# Nanobody design against an S1 motif protein from Rhagoletis zephyria

The site on this S1 motif domain-containing protein from Rhagoletis zephyria posed a mixed chemical problem. Its strands and loops set greasy side chains beside acidic ones, so a binder had to cover nonpolar surface while accommodating charges that are costly to take out of water.

Target sequence: MFYHISLEYNVFVHPKDLGPNVLETVKNKLSSEIVGTCNEKYGFIIIVTTIDSIDNGVIQIGGTINYLVKYKAIVFTIFNGEVLNAVVSQVTKVGIFCEIGMVTCFIPKKYISDSESKIIEKDSEILVKIMGCRVDTNIFCIGSLIESQRDSHFRSDTILKVK

Starting nanobody (VHH): QVQLVESGGGLVQAEGSLRLSCLVSGDYLYSLYMGWYRQAPGKQREFVARIELFGKINYADSVRGRFTISKDNSKKTLYLQMGSLQPEDTAVYYCRLLGTEVYWGQGTQVTVSS

Co-folded model of the target and the binder:
């Protein structure tokens, strides 16, 4: 789900934004342009944790300056075969839509028993096995419902002790 | 290593208000959801409200317009402002984090008298 990885990004700066604070400008543009975006390779970029380097600017045709930034970020992504906690967003005749954070997952009706379909409603927490995902500007998955057990670690009523 | 501590519950008259707090402590990294659930005697635990990582908020239909969820990242605290309380809101209220791992608080009792 959450991963800490090293990434690169080209930040383009217009000459009017050049000045003694250009490195701050590059850092701010990096965060504003990448955080919350979805990438086929890495999923959603949640937060930039470190900036490892900013290369010297390279003037482009048209006069903008390209800064290559190497950084580390926390990303959110989903792999096939993962079993994840999801929240039901909609129950339909053809299946269940649920959310795994910012990711939408569909569970076809054929993977849902009649007994399960009667008790699952909007805002239910369910276990989903990921069967496949499509990634573009968002992540959309197909999953199968895993039968929830009351005493499983996933749905446990365990309460953390306070010292 | 994450601990959730609820506070702010108690006895209140119908139409009254309470503010619940949930202090998050320990090695907290990231969560997809922070939220509140409740369990009335003899009933299953039910969803009340949640706030997502990027600030999207959802409420159960039964509390929409009466309850407000919020968080204060500097205090690592999740809040539930409950207004126009009714006897049906009587329950133990639980704080929940859902991320890489899932956590529940110990709960705080809310009792609404008629």
């Amino acid at each position: 789900m959450f991963y800490h990885i090293s990434l690169e990004y080209n930040v383009f700066v217009h000459p009017k934004d050049l000045g003694p604070n250009v490195l701050e400008t590059v850092k701010n543009k990096l965060s504003s342009e990448i955080v919350g975006t979805c990438n086929e390779k890495y999923g959603f970029i949640i937060i930039v944790t470190t900036i490892d380097s900013i290369d010297n600017g390279v003037i482009q045709i048209g006069g903008t300056i390209n800064y290559l930034v190497k950084y580390k970020a926390i990303v959110f992504t989903i792999f096939n075969g993962e079993v994840l906690n999801a929240v039901v967003s909609q129950v339909t005749k053809v299946g269940i839509f649920c959310e795994i954070g910012m990711v939408t997952c569909f569970i076809p009706k054929k993977y849902i028993s009649d007994s399960e379909s009667k008790i699952i409603e909007k805002d239910s927490e369910i276990l989903v096995k990921i069967m496949g995902c499509r990634v573009d500007t968002n992540i959309f998955c197909i999953g199968s419902l895993i039968e929830s057990q009351r005493d499983s670690h996933f749905r446990s009523d365990t309460i953390l002790k306070v010292k | 290593q994450v601990q959730l501590v609820e506070s702010g519950g108690g006895l209140v008259q119908a139409e009254g208000s309470l503010r619940l707090s949930c202090l998050v402590s320990g090695d907290y990294l990231y969560s997809l959801y922070m939220g509140w659930y409740r369990q009335a005697p003899g009933k299953q635990r039910e969803f009340v409200a949640r706030i997502e990582l990027f600030g999207k908020i959802n409420y159960a239909d039964s509390v929409r317009g009466r309850f407000t969820i919020s968080k204060d990242n500097s205090k690592k605290t999740l809040y539930l402002q409950m207004g126009s309380l009714q006897p049906e809101d009587t329950a133990v209220y639980y704080c929940r984090l859902l991320g890489t791992e899932v956590y529940w608080g110990q709960g705080t009792q809310v009792t609404v008298s008629s």

Residues are numbered sequentially along each chain, without an antibody numbering scheme. All structures and changes in binding below were computed, not measured. Each candidate was compared with the parent sequence, meaning the best design up to that point.

## 1. V102A

The binder's V102, in CDR3, only grazed the target's N85, H153 and F154. Alanine there was predicted to boost binding, and this candidate became the parent sequence.

A102 had no lasting target contact, but the pose shifted. The binder's L98 gained contact with target E125, Y37 stopped resting against E125, and R64 moved away from the like-charged target K122. The smaller side chain may have let the nanobody settle more favorably.

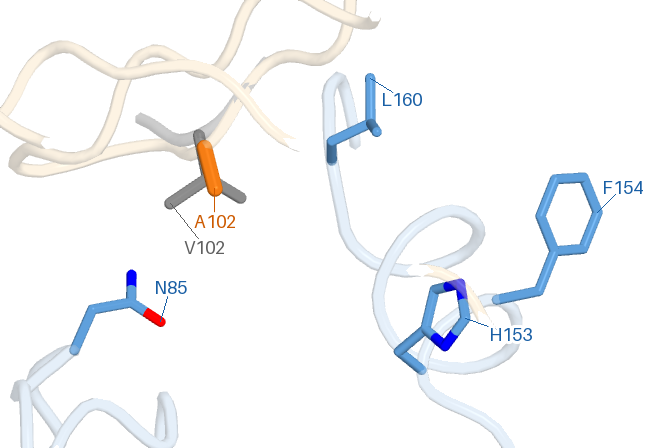
V102A near target N85, H153, F154 and L160, with the old side chain gray, the new one orange and target residues blue. The close-ups each come from a single predicted structure, whose polar contacts are dashed; some don't hold up in repeat predictions, and the text doesn't count them.

## 2. R50K

R50, in the binder's CDR2, lay against target V87 and formed a salt bridge with target D123. Lysine was predicted to diminish binding sharply.

The complex could not be modelled reliably. Since the positive charge was preserved, arginine's longer reach or its flat, hydrogen-bonding guanidinium group probably mattered.

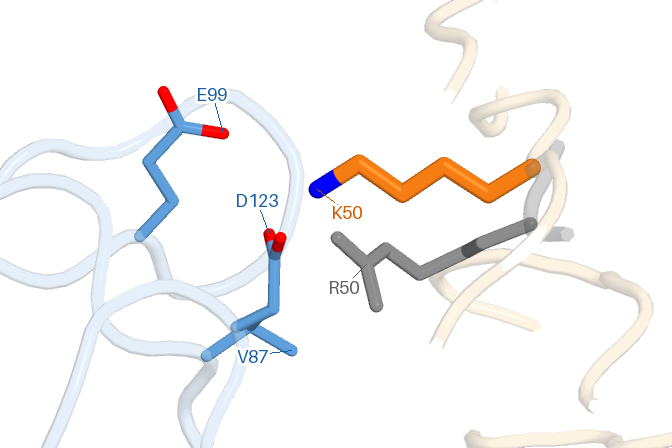
R50K with target V87, E99 and D123.

## 3. Y103E

The binder's Y103, at the end of CDR3, had no persistent target contact. The glutamate replacement was predicted to diminish binding.

E103 also stayed clear of the target. In a shifted pose, the binder's L29 gained a backbone hydrogen bond with target L160 and touched V162, while binder L32 reached target T158. These added contacts did not explain the decline.

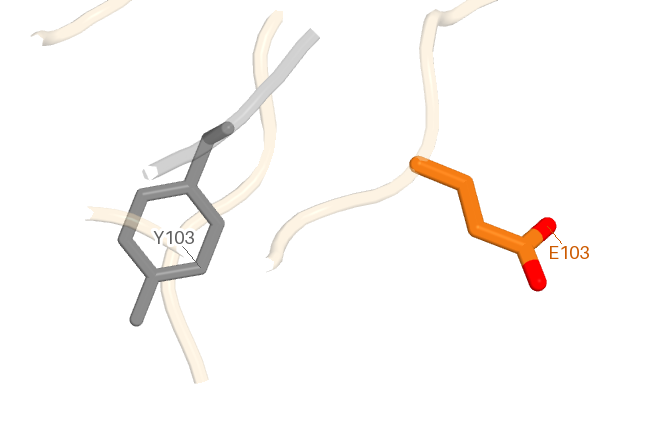
Y103E, with the old binder laid onto the new pose and no target residue close enough to draw.

## 4. L32I

L32, in the binder's CDR1, nestled among the target's M1, F2, F76, I100 and G101. Isoleucine was predicted to leave binding essentially unchanged, and the parent sequence was kept.

I32 lost F2 but held the other contacts. This greasy patch apparently accepted either branching pattern in a nonpolar side chain of that size.

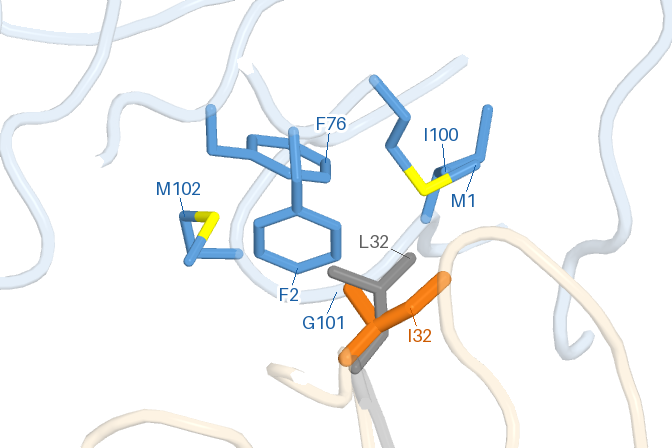
L32I among target M1, F2, F76, I100, G101 and M102.

## 5. R50S

Serine replaced the binder's R50, the partner of target V87 and D123. This was predicted to diminish binding greatly.

No dependable pose emerged. Short and uncharged, serine could presumably neither cover the valine nor reach the aspartate.

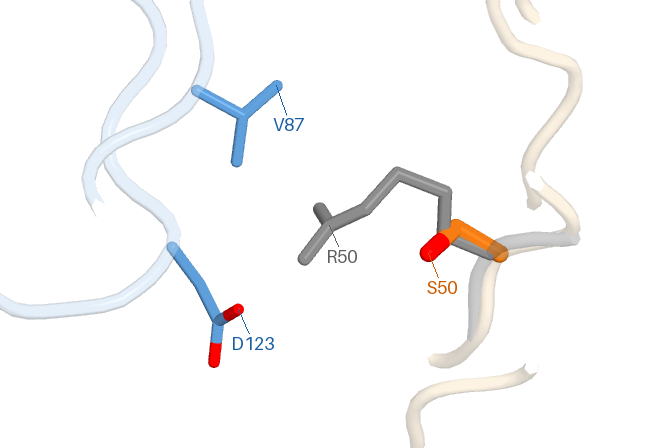
R50S laid onto the parent pose, with target V87 and D123.

## 6. Y30E

The ring of Y30, in the binder's CDR1, rested on target F2, I47 and I74. With glutamate in its place, binding was predicted to diminish steeply.

E30 kept only F2. As the pose moved, binder L29 also met F2, but binder Y33 lost its hydrogen bond to the target's E99 backbone, and binder L98 left target E125. A carboxylate was likely a poor substitute for an aromatic ring on such nonpolar surface.

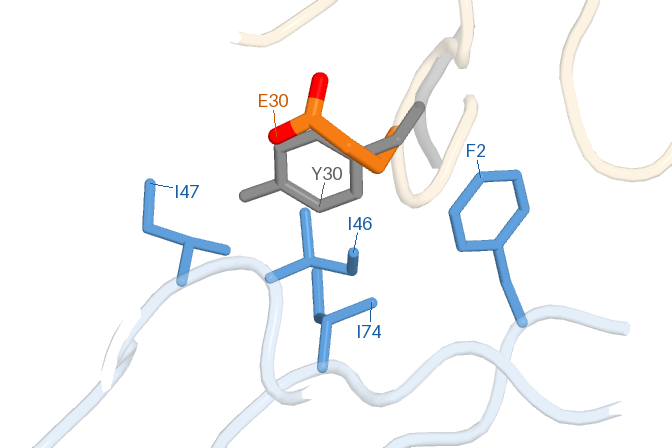
Y30E beside target F2, I46, I47 and I74.

## 7. Y103D

This candidate put aspartate at the binder's Y103, which had no stable partner on the target. It was predicted to diminish binding severely.

D103 found no partner either, though the pose changed and binder L32 gained target M102. As with glutamate, the contacts offered no explanation, and the effect may have been indirect.

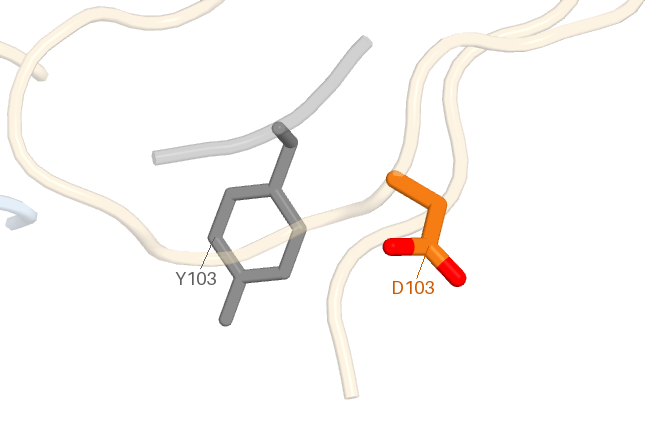
Y103D, with the old binder laid onto the new pose and no target residue within drawing range.

## 8. Y103I

Isoleucine was tried at the same binder position, where tyrosine had not steadily engaged the target. It was predicted to diminish binding by a wide margin.

The binder's placement became uncertain. Isoleucine is neutral, so negative charge could not account for all the losses here. The tyrosine ring may have supported the shape of CDR3 from within the nanobody.

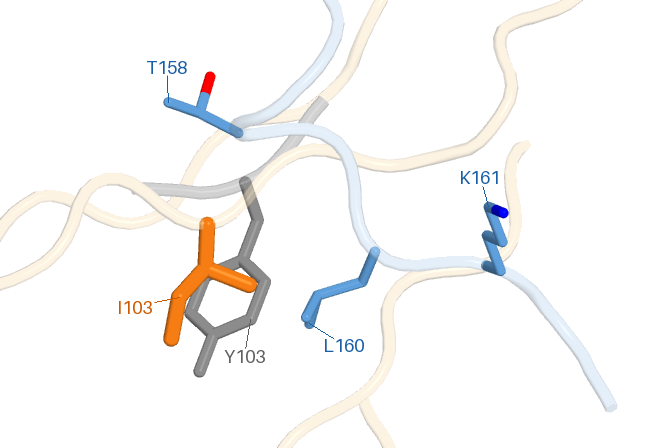
Y103I with target T158, L160 and K161.

## 9. R50N

The binder's R50, which spanned target V87 and D123, became asparagine. The replacement was predicted to diminish binding strongly.

Modelling gave no trustworthy complex. An amide can donate hydrogen bonds, but this one lacked the length and charge that probably suited D123.

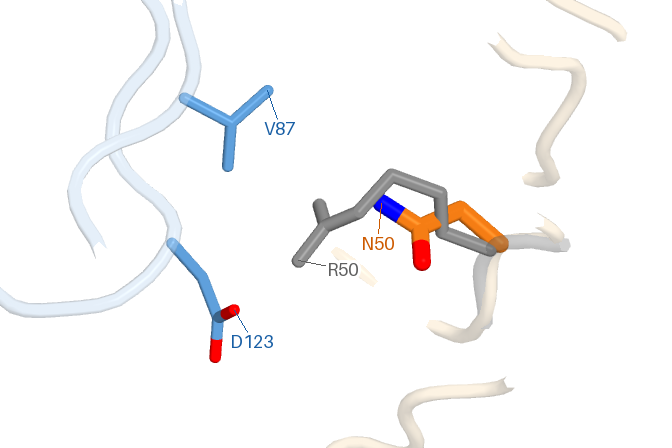
R50N laid onto the parent pose, near target V87 and D123.

## 10. L98F

In CDR3, the binder's L98 sat against target N85 and E125. Phenylalanine was predicted to diminish binding substantially.

The candidate did not dock convincingly. Both side chains are nonpolar, which suggested that the larger, rigid ring fitted poorly in the space leucine had occupied.

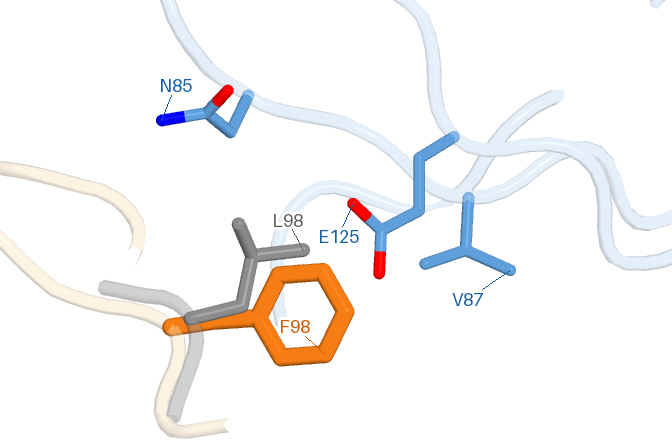
L98F laid onto the parent pose, with target N85, V87 and E125.

## 11. R50H

Histidine took the place of the binder's R50, next to target V87 and D123. For this candidate, binding was predicted to diminish markedly.

Its pose remained unresolved. Histidine is flat and nitrogen-bearing, like arginine's tip, but it is shorter and mostly neutral at physiological pH, so it probably could not sustain the salt bridge.

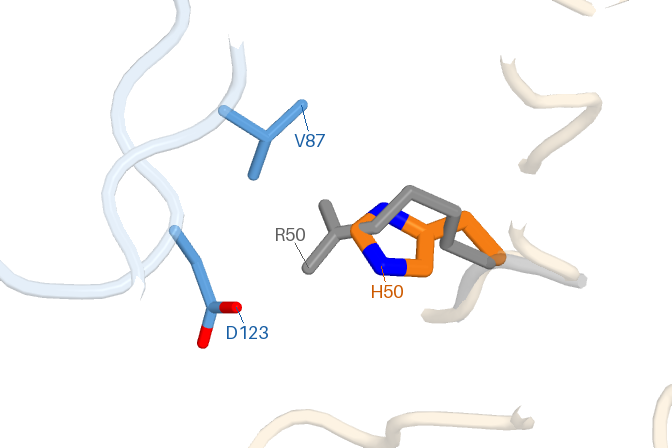
R50H laid onto the parent pose, beside target V87 and D123.

## 12. Y33D

Y33, in the binder's CDR1, touched target V87 and G101 and hydrogen-bonded to the backbone at target E99 and G101. Aspartate was predicted to diminish binding drastically.

No reliable arrangement was found. The replacement removed both the ring and its hydroxyl, and may have brought negative charge too near the acidic E99.

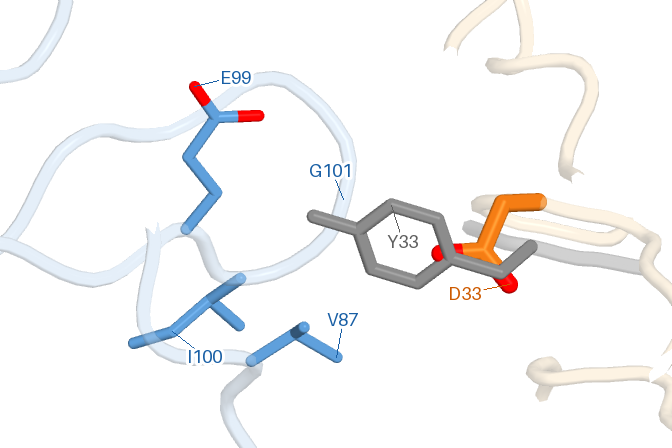
Y33D with target V87, E99, I100 and G101.

## 13. R50M

Methionine was substituted for the binder's R50, which contacted target V87 and paired with D123. It was predicted to diminish binding heavily.

The modelled complex was again unreliable. Methionine resembles arginine's long nonpolar stem but has no charged tip. Together with the other replacements here, this suggested that reach, charge and hydrogen-bond geometry were needed in combination.

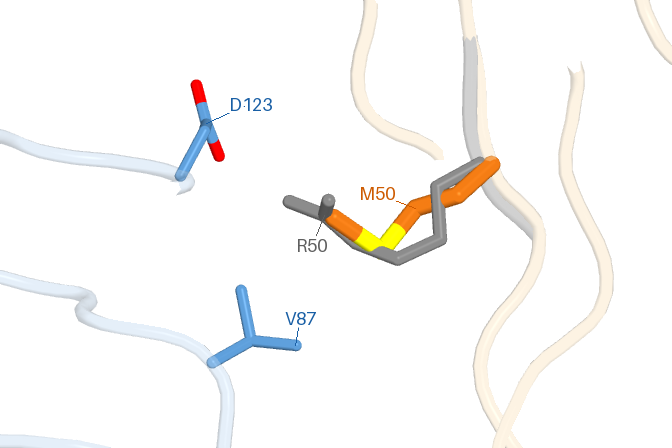
R50M laid onto the parent pose, with target V87 and D123.

## 14. G99Q

G99, in the binder's CDR3, brushed the target's M1 and N85. Glutamine there was predicted to diminish binding considerably.

Q99 kept only a faint contact with N85, a change too small to explain so large a loss. The loop may have relied on glycine's backbone freedom or lacked room for a side chain.

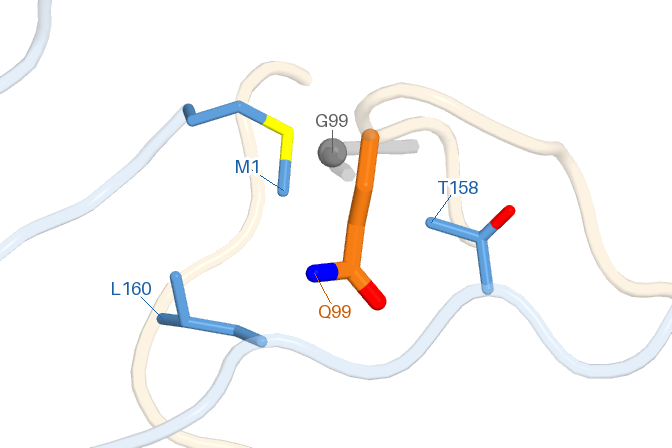
G99Q near target M1, T158 and L160.

## 15. E52N

E52, in the binder's CDR2, lay close to the target's E99, which carried the same charge. Asparagine was predicted to boost binding, and the candidate became the parent sequence, carrying V102A+E52N.

The pose adjusted, with N52 lightly touching target G101. So slight a contact suggested that the gain came from removing repulsion while keeping the position polar.

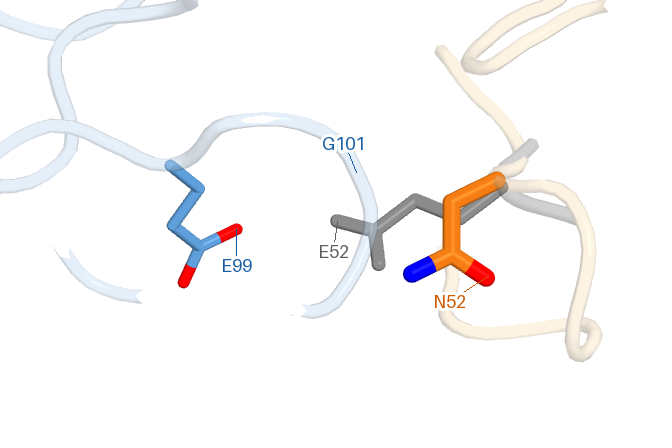
E52N beside target E99 and G101.

## 16. M34L

The binder's M34, in CDR1, made no sustained target contact. Leucine was predicted to boost binding, and this replacement was carried forward too.

L34 also stayed off the target, but in the shifted pose binder L29 met target I74 and binder L53 met target G101. This position usually faces a nanobody's core, so leucine may have repositioned the neighboring loops from beneath.

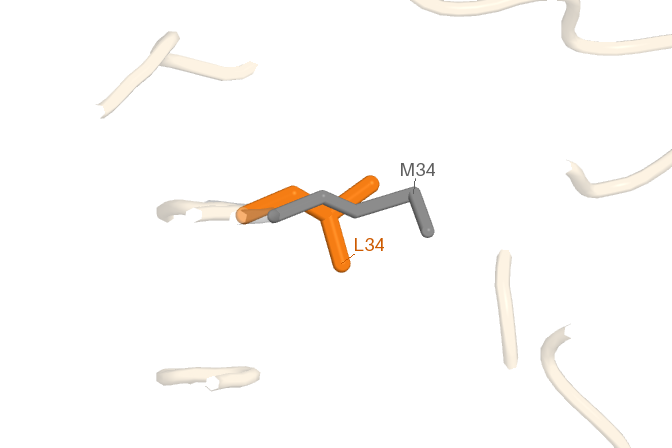
M34L, with no target residue near enough to draw.

## The best design

The best design, V102A+E52N+M34L, had a confidently modelled interface and was predicted to bind far better than the starting nanobody.

Final sequence: QVQLVESGGGLVQAEGSLRLSCLVSGDYLYSLYLGWYRQAPGKQREFVARINLFGKINYADSVRGRFTISKDNSKKTLYLQMGSLQPEDTAVYYCRLLGTEAYWGQGTQVTVSS

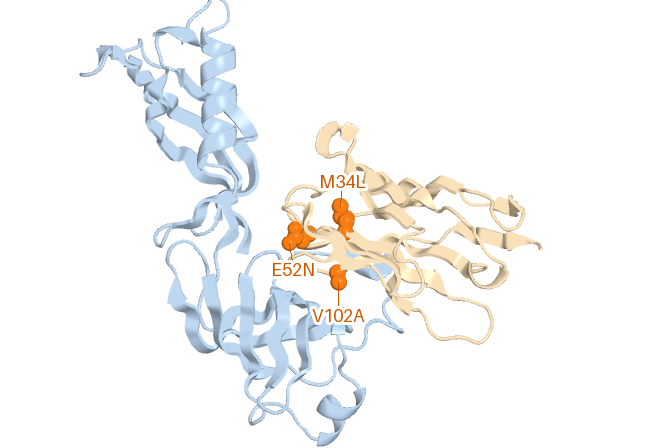
The whole final complex, with the target pale blue, the binder pale orange and side chains that differ from the start as orange spheres.

## What the predictions favored for this target

The predictions favored aromatic and aliphatic side chains over the target's greasy surface. Binder Y30 covered target F2 and I74, leucine or isoleucine at binder position 32 fitted against target F76 and I100, and binder Y33 combined contact at V87 with hydrogen bonds to the target backbone. The binder's L53 and F54 lay on target I46 and M102, though neither was varied.

The acidic residues were met by positive partners, with binder R50 at target D123, K56 at E99 and R96 at E125. Only R50 was tested, and no replacement preserved predicted binding, even lysine. In CDR3, the predictions favored L98 against target N85 and E125, glycine at 99 with its backbone bonded to N85, and tyrosine at 103 despite its lack of steady target contact.

The features to avoid were acidic side chains at binder positions 30, 33, 52 and 103, and added bulk at 98 or 99. The predicted gains came from a neutral residue at 52, alanine at 102 and leucine at 34, all of which kept the main contacting side chains and apparently helped them sit better on the target.